The target is the carrier domain of 3-methylorcinaldehyde synthase tropA from Talaromyces stipitatus: NPKLDVLPKLITILADLVGLEPEEITINSELADIGVDSLMAMEVVTEIERVFSCSVPLDDVADVTTMSQLVRVVESIV

The starting nanobody, numbered sequentially rather than by an antibody scheme: QVQLVESGGGLVQPGGSLRLSCAASGFTFSDYLMIWVRQAPGKGPEWIAYIHGSRVTIRDDSTKGRFTISRDNAKNTLYLQMTSLKPEDTALYYCARLGDGGFAKIYRGPGTQVTVSS

A model of the two together, with the target as the first chain:
Amino acid sequence: NPKLDVLPKLITILADLVGLEPEEITINSELADIGVDSLMAMEVVTEIERVFSCSVPLDDVADVTTMSQLVRVVESIV
Amino acid sequence: QVQLVESGGGLVQPGGSLRLSCAASGFTFSDYLMIWVRQAPGKGPEWIAYIHGSRVTIRDDSTKGRFTISRDNAKNTLYLQMTSLKPEDTALYYCARLGDGGFAKIYRGPGTQVTVSS
């Protein structure tokens, strides 16, 4: 099930971009707390599109503040 | 209040060029990453390019080196220079800025229509 892989892949993407270990990011993490600002947000979108071979509409990520919300957005696209 | 207003769209033949402008007000323009987004008929919106300071990222798969993003911070204006236009570039083009909390909110203008047709 491709949706079962979304969280681990997102953790890897985020950890690499913000410079954390994967264990520091959980489903409940607040994106701002782990270092995702506006520039990082676009880099995250770019990496999601590359890793999942998808197109992420910016409107779909609007109001996303937590890992669980980001997971749900990506799951709705894949 | 954040305001973004696009201009410069129009009808152009394949192979043509257009320069889009986005006038920004209500925030310190030079501090923010700015994005060009387009939405073709029957498709979802697609980011094209973004610029932060002097750093530019372009989605090469969709434009293949034909589009250039730039900004003039003294004029609070974002630009998209488009060349070698193709019918598949037909879309509503708008500029966007993200909110201060990463993905928190998307500010965008009403857009300017680009139509590429013989």

All structures and binding changes here are computed predictions, not lab measurements.

What does Gly101Arg/Ile106Leu in the nanobody do to binding?

Prediction: Enhanced binding, making this the current lead. In CDR3, Gly101 has no steady contact, whereas Arg101 rests against target Ala32 and forms a salt bridge with target Asp33. Leu106 keeps the isoleucine's contact with target Leu58 but gives up Ala62. The loop also gains backbone hydrogen bonds, from Gly102 to target Val36 and from Ala104 to target Ala62. Either mutation could be responsible.

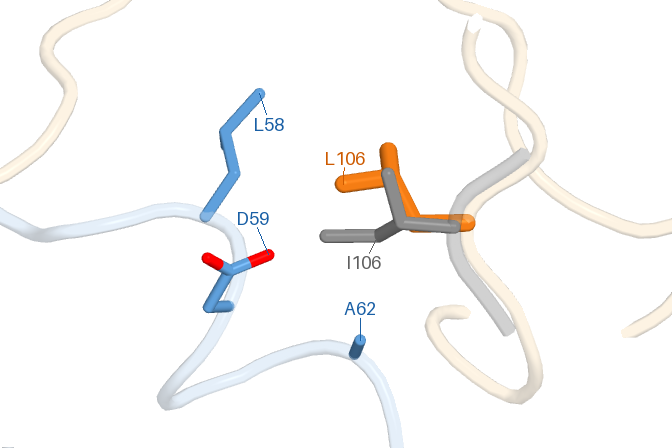
Ile106Leu by target Leu58, Asp59 and Ala62, with the old side chain gray, the new one orange and target residues blue. Throughout, dashed lines are the polar contacts of just the one model drawn; the text follows the consensus of the predictions, so the two can differ.

Is binding tighter, looser or the same with His52Ser/Gly99Ser/Ala104Gly?

Prediction: Much looser. In CDR2, the short Ser52 loses the histidine's contact with target Leu39. In CDR3, Ser99 gains a backbone hydrogen bond to target Ser38, but Gly104 drops the one to Ala62. Binder Trp47 and Leu98 also lose packing, so the cost may be spread across the interface.

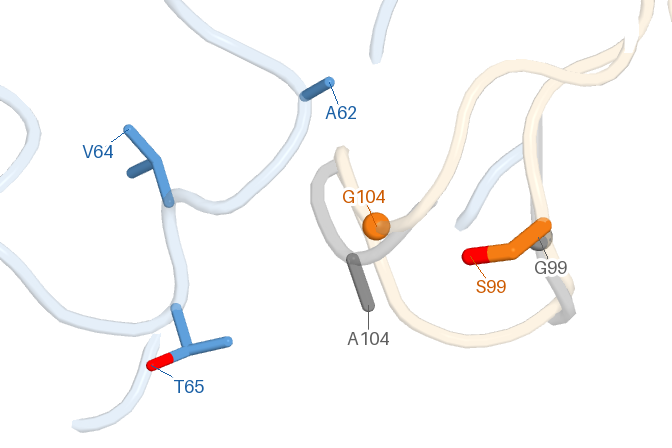
Ala104Gly and Gly99Ser, shown with target Ala62, Val64 and Thr65.

Should we worry that Leu33Ile/Arg59Leu/Gly99Gln might hurt binding?

Prediction: Yes, binding is expected to worsen sharply. The variant cannot be placed reliably, so only the old contacts offer clues. Leu33 in CDR1 sits against target Leu39 and Met42, while Arg59 in CDR2 pairs with target Glu49 and hydrogen-bonds to Ser55. A leucine side chain can make neither polar interaction, which may contribute.

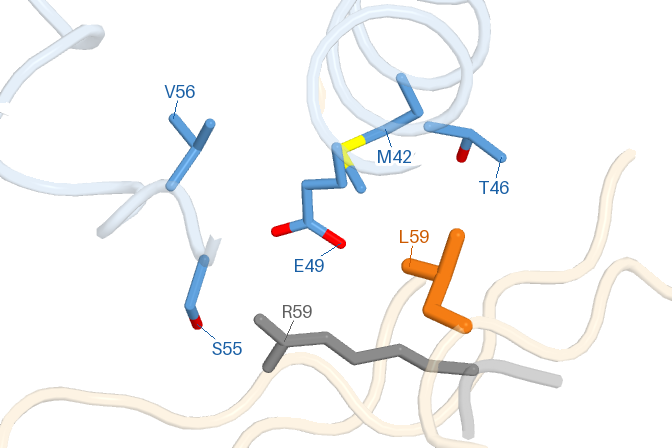
Arg59Leu laid onto the current lead's pose, near target Thr46, Glu49 and Ser55.

Does Tyr50Phe/Phe103Asp/Ala104Val improve binding?

Prediction: No, it makes binding worse. Phe103 in CDR3 fills a hydrophobic pocket lined by target residues including Leu31, Ala41, Val44, Val61 and Val64. Asp103 makes no lasting contact, probably because burying a charge there is costly. Val104 loses the backbone bond to target Ala62, and Phe50 in CDR2 still touches target Thr46 but has no hydroxyl to bond with it.

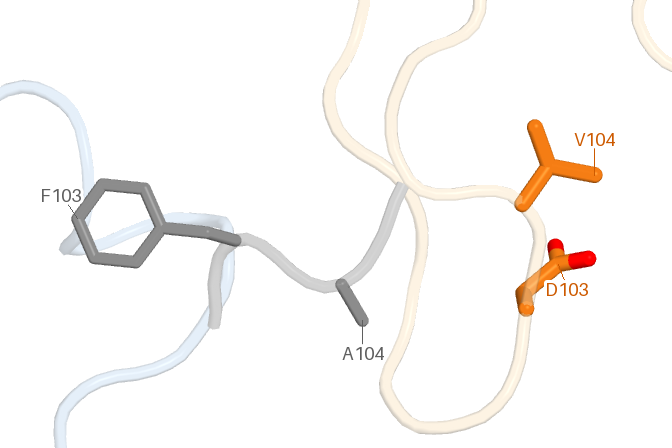
Phe103Asp and Ala104Val, with the old binder laid onto the new pose and no target residue near enough to draw.

How does Ile35Tyr/Gly102Lys affect binding?

Prediction: Greatly reduced binding, with no dependable pose. In the current lead, Ile35 of CDR1 nestles against target Met42 and Leu58, and Gly102 bonds to the backbone of target Val36. Both replacements are bulkier and may not fit such close quarters.

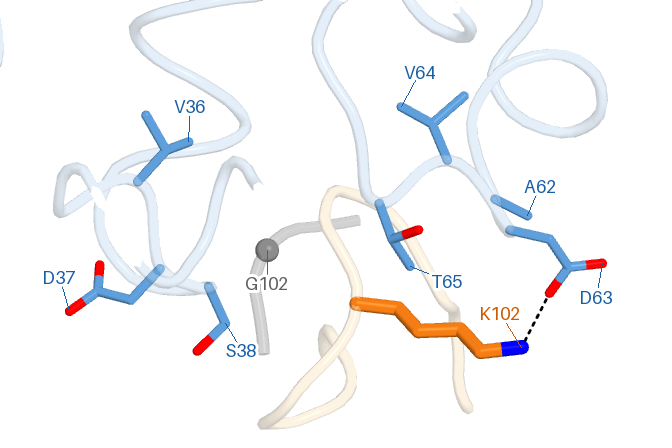
Gly102Lys among target Val36, Asp37, Ser38 and Asp63.

What is the verdict on Gly102Asp/Phe103Ile: tighter, looser or the same?

Prediction: Far looser. Ile103 still reaches the pocket but loses target Val44, Val45, Val61 and Ala62, suggesting that a branched side chain fills it less well than a ring. Asp102 gives up the backbone bond to target Val36, and binder Ala104 loses its backbone bond too.

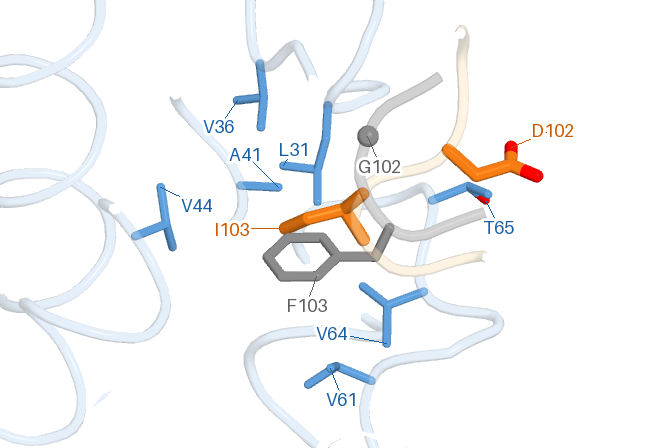
Phe103Ile and Gly102Asp, with target Leu31, Val36, Ala41 and Val64.

Is Ile35Met/Tyr50Thr/Arg59Lys a cause for concern?

Prediction: Yes, binding should fall steeply. No trustworthy pose emerges. The original residues all grip the target helix carrying Met42, Thr46 and Glu49. Lysine keeps the positive charge, but threonine probably lacks the tyrosine's reach. The three effects cannot be separated.

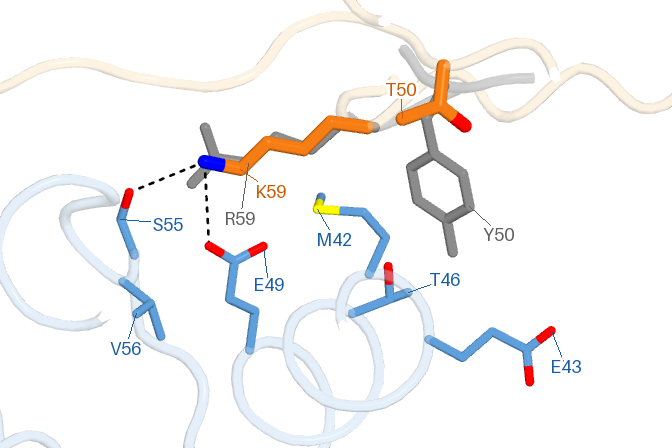
Arg59Lys and Tyr50Thr beside target Met42, Thr46 and Glu49.

Does Tyr32Asp/Ala104Gly help the nanobody bind?

Prediction: Yes, and it becomes the current lead. Binder position 32, in CDR1, has no steady contact before or after. The backbone bond from position 104 moves from target Ala62 to Asp63, and Phe103 adds one to target Val64, although binder Trp47 and Arg59 shed some contacts. Glycine's flexibility may let the loop settle against the target's backbone. Still, Ala104Gly was also in the unsuccessful second step, so the accompanying mutations matter.

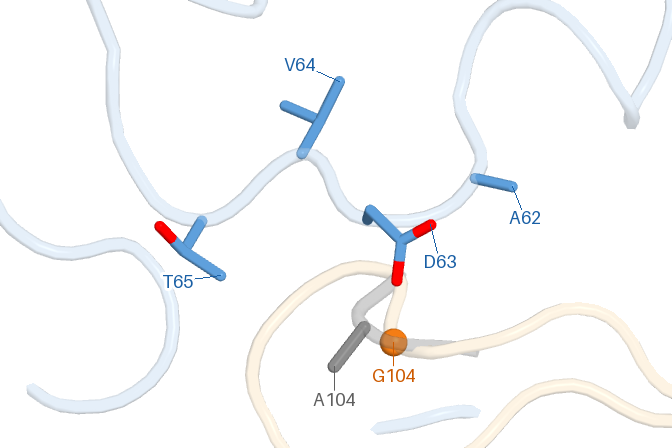
Ala104Gly alongside target Ala62, Asp63, Val64 and Thr65.

What is the consequence of Gly102Lys/Phe103Tyr?

Prediction: Greatly reduced binding. Tyr103 is out of the pocket and only grazes target Thr65, and the backbone bonds from binder positions 102 to 104 disappear. The oily pocket may reject the added hydroxyl, or the lysine may distort the loop.

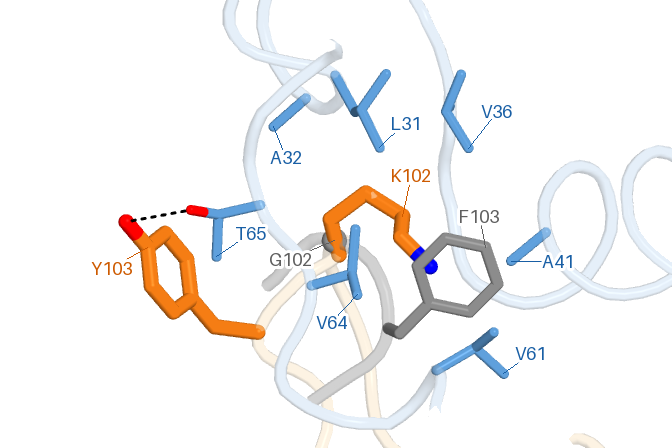
Phe103Tyr and Gly102Lys, with the old binder laid onto the new pose, near target Val36, Val64 and Thr65.

Tighter, looser or unchanged: where does Gly99Tyr/Gly104Leu/Leu106Lys land?

Prediction: Much looser. The modelled complex is too uncertain to read. In the current lead, Gly99 skims target Ser38, Gly104 bonds to target Asp63, and Leu106 lies against target Leu58 and Asp59. Lysine could pair with that aspartate, but is probably a poor partner for the leucine.

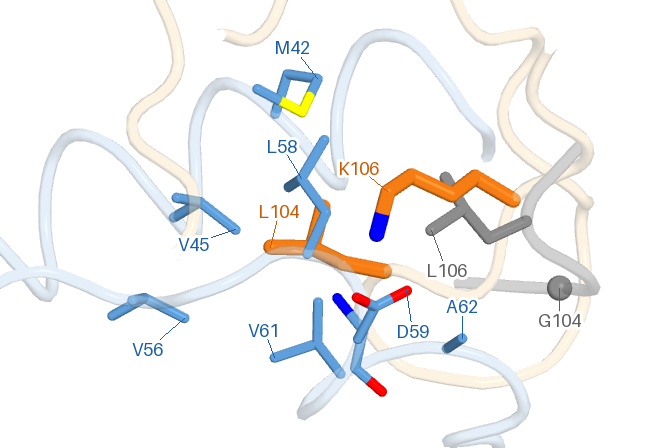
Gly104Leu and Leu106Lys laid onto the current lead's pose, near target Leu58, Asp59 and Val61.

Should we expect trouble from Leu33Val/Leu106Lys?

Prediction: Yes, binding is expected to be far weaker, and no reliable pose is found. Leu33 touches target Ser38, Leu39 and Met42, which the shorter valine may struggle to reach. Lys106 again brings a charge to a partly hydrophobic contact, though it has not been tested alone.

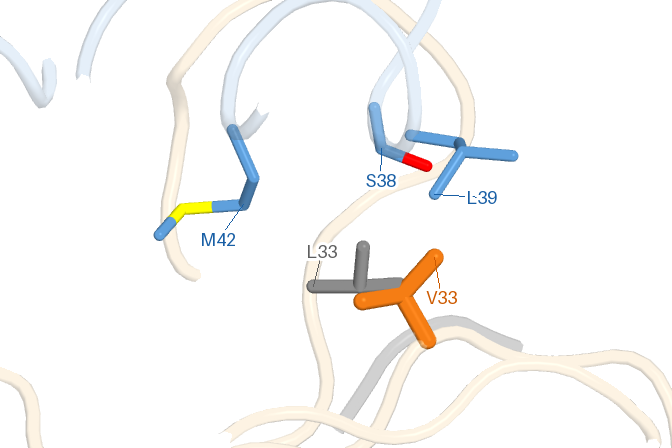
Leu33Val facing target Ser38, Leu39 and Met42.

Is binding improved by Tyr50Lys/Arg59Gly/Leu106Gly?

Prediction: No, it gets much worse. There is no credible pose to inspect. The mutations remove the ring on target Met42, the salt bridge to target Glu49 and the side chain covering target Leu58, plausibly loosening several anchors at once.

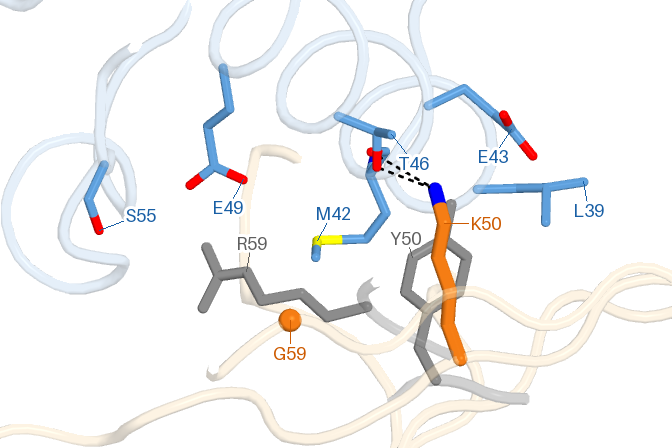
Tyr50Lys and Arg59Gly, with target Met42, Glu43, Thr46 and Glu49.

What happens to binding with Tyr50Leu/Arg59Tyr/Phe103Met?

Prediction: It is sharply reduced, and the nanobody's placement is unresolved. Tyr59 cannot supply the charge that paired with target Glu49. Leucine and methionine are hydrophobic, but may be poor substitutes for the flat rings on target Met42 and in the pocket.

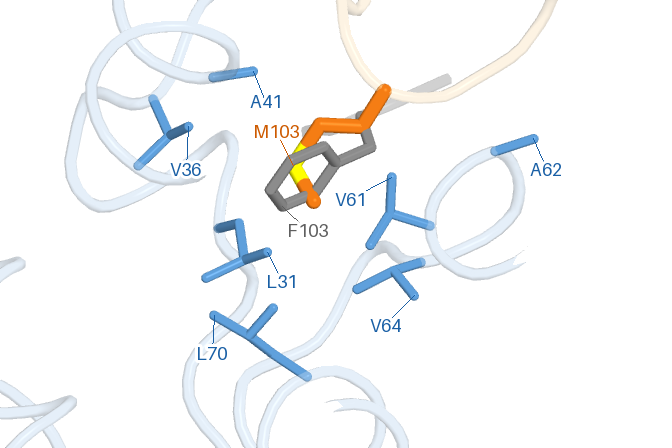
Phe103Met amid target Leu31, Ala41, Val61, Val64 and Leu70.

Does Leu33Thr/Phe103Ala/Lys105Ile leave binding tighter, looser or the same?

Prediction: Far looser. Thr33 hydrogen-bonds to target Ser38 but loses Leu39 and Met42, and Ala103 only brushes the pocket. In CDR3, Ile105 gains a backbone bond to target Ala62 while Gly104 loses its bond to Asp63. The new hydrogen bonds apparently cannot repay the lost hydrophobic packing.

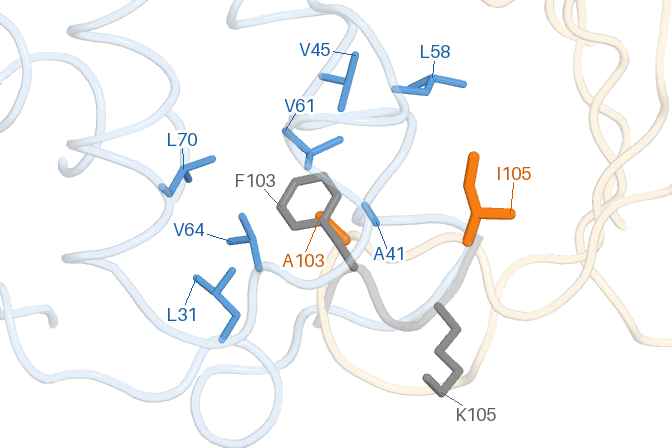
Phe103Ala and Lys105Ile, with target Ala41, Leu58, Val61 and Val64.

Should we worry about Arg101Gly/Phe103Leu/Gly104Leu?

Prediction: Yes, binding is expected to worsen. The pose shifts, and Leu104 finds new packing against target Met42, Leu58 and Val61. However, Leu103 packs against only Ala41 and Val44 of the target pocket, and Gly101 loses target Ala32. Extra contact nearby does not seem to offset these losses.

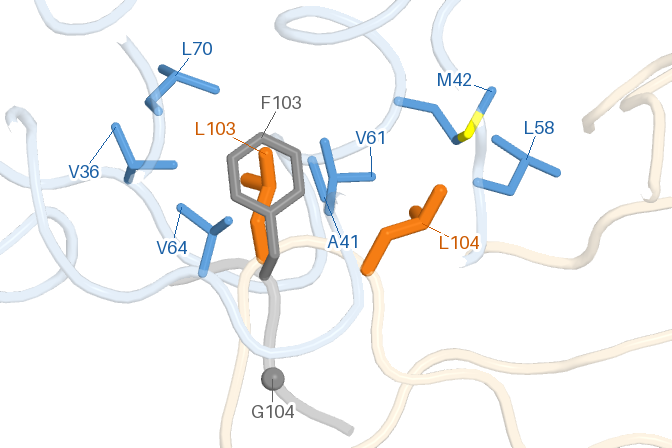
Phe103Leu and Gly104Leu beside target Ala41, Met42, Leu58 and Val61.

Does Leu33Met/Asp100His/Gly104Arg strengthen binding?

Prediction: No, it weakens it greatly. In the current lead, Leu33 meets target Leu39 and Met42, Asp100 of CDR3 lightly touches target Val36 to Ser38, and Gly104 bonds to target Asp63. A long arginine might upset that backbone pairing, but without a reliable pose the cause stays open.

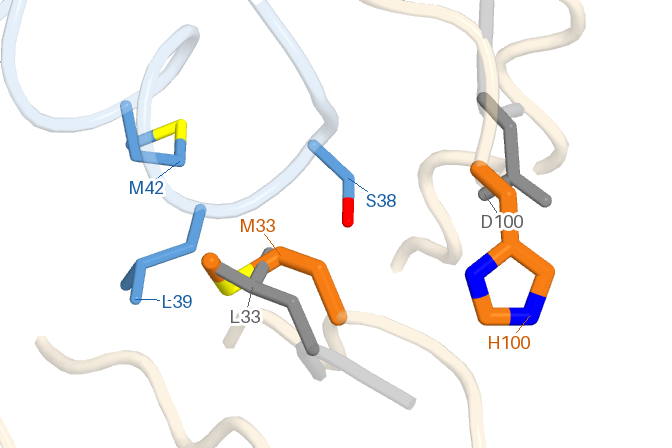
Leu33Met and Asp100His near target Ser38, Leu39 and Met42.

How does binding respond to Phe103Ala/Leu106Phe?

Prediction: It is greatly reduced. Phe106 keeps target Leu58 and Asp59 and adds Ala62, but Ala103 loses hold of the pocket, and the flanking binder glycines lose their backbone bonds. A ring elsewhere in CDR3 appears unable to stand in for the one at 103.

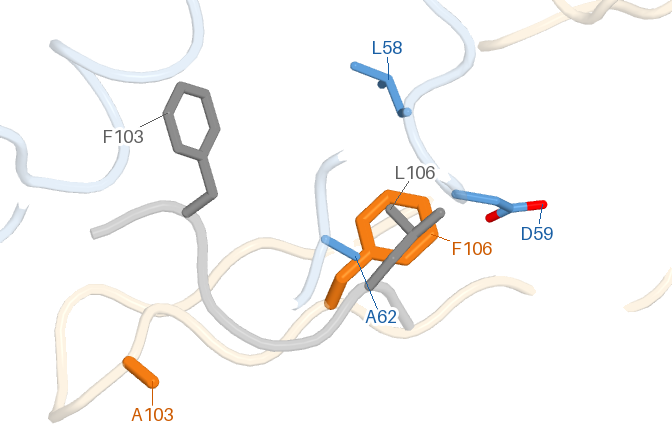
Phe103Ala and Leu106Phe, with the old binder laid onto the new pose, by target Leu58, Asp59 and Ala62.

What is the verdict on His52Leu/Gly99Tyr/Asp100Gly: tighter, looser or the same?

Prediction: Tighter, so it becomes the current lead. Leu52 keeps the contact with target Leu39, now leucine against leucine, although binder Leu33 loses target Ser38 and Leu39. Tyr99, like the glycine before it, only skims target Ser38, while Gly100 and Gly102 gain backbone hydrogen bonds to that serine. Removing an acid near target Asp37 may help the loop approach, but no mutation can be credited alone.

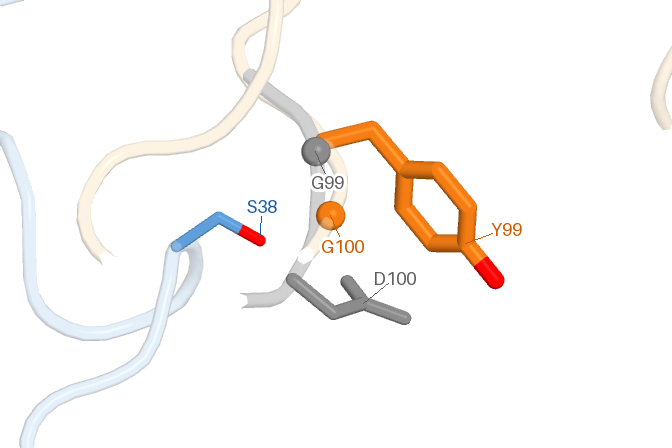
Asp100Gly and Gly99Tyr next to target Ser38.

The best design overall carries Tyr32Asp/His52Leu/Gly99Tyr/Asp100Gly/Gly101Arg/Ala104Gly/Ile106Leu. It is predicted to bind far better than the start, with a confidently modelled interface.

Its sequence: QVQLVESGGGLVQPGGSLRLSCAASGFTFSDDLMIWVRQAPGKGPEWIAYILGSRVTIRDDSTKGRFTISRDNAKNTLYLQMTSLKPEDTALYYCARLYGRGFGKLYRGPGTQVTVSS

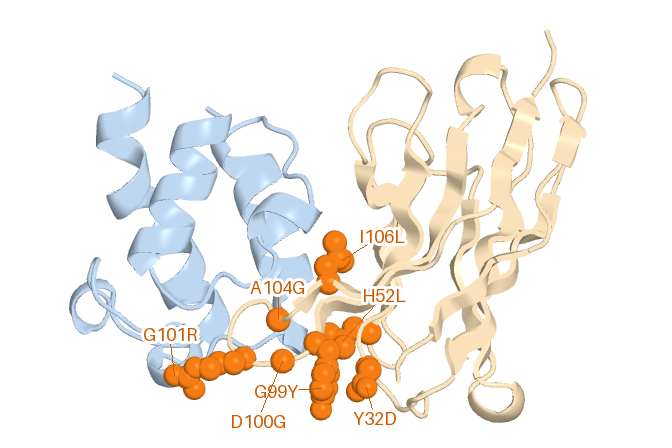
The final complex, with the target pale blue, the binder pale orange and side chains that differ from the start as orange spheres.

So what does this target want? The predictions favor a binder with Phe103 in the hydrophobic pocket formed by target Leu31, Ala41, Val44, Val61, Val64 and Leu70. Around it they favor glycines at 100, 102 and 104, whose backbones bond to target Ser38 and Asp63.

They also favor hydrophobic cover for target Leu39, Met42 and Leu58, supplied by binder Leu33, Ile35, Trp47, Tyr50, Leu52 and Leu106. Positive charges suit the surrounding acids: binder Arg55, Arg59, Arg101 and Arg108 pair with target Glu43, Glu49, Glu30 and Asp59, respectively.

Because every step combines mutations, what to avoid is an inference. The predictions go against designs that replace Phe103, even conservatively, put a charge at binder position 102 or 106, or swap out binder Leu33, Ile35, Tyr50 or Arg59.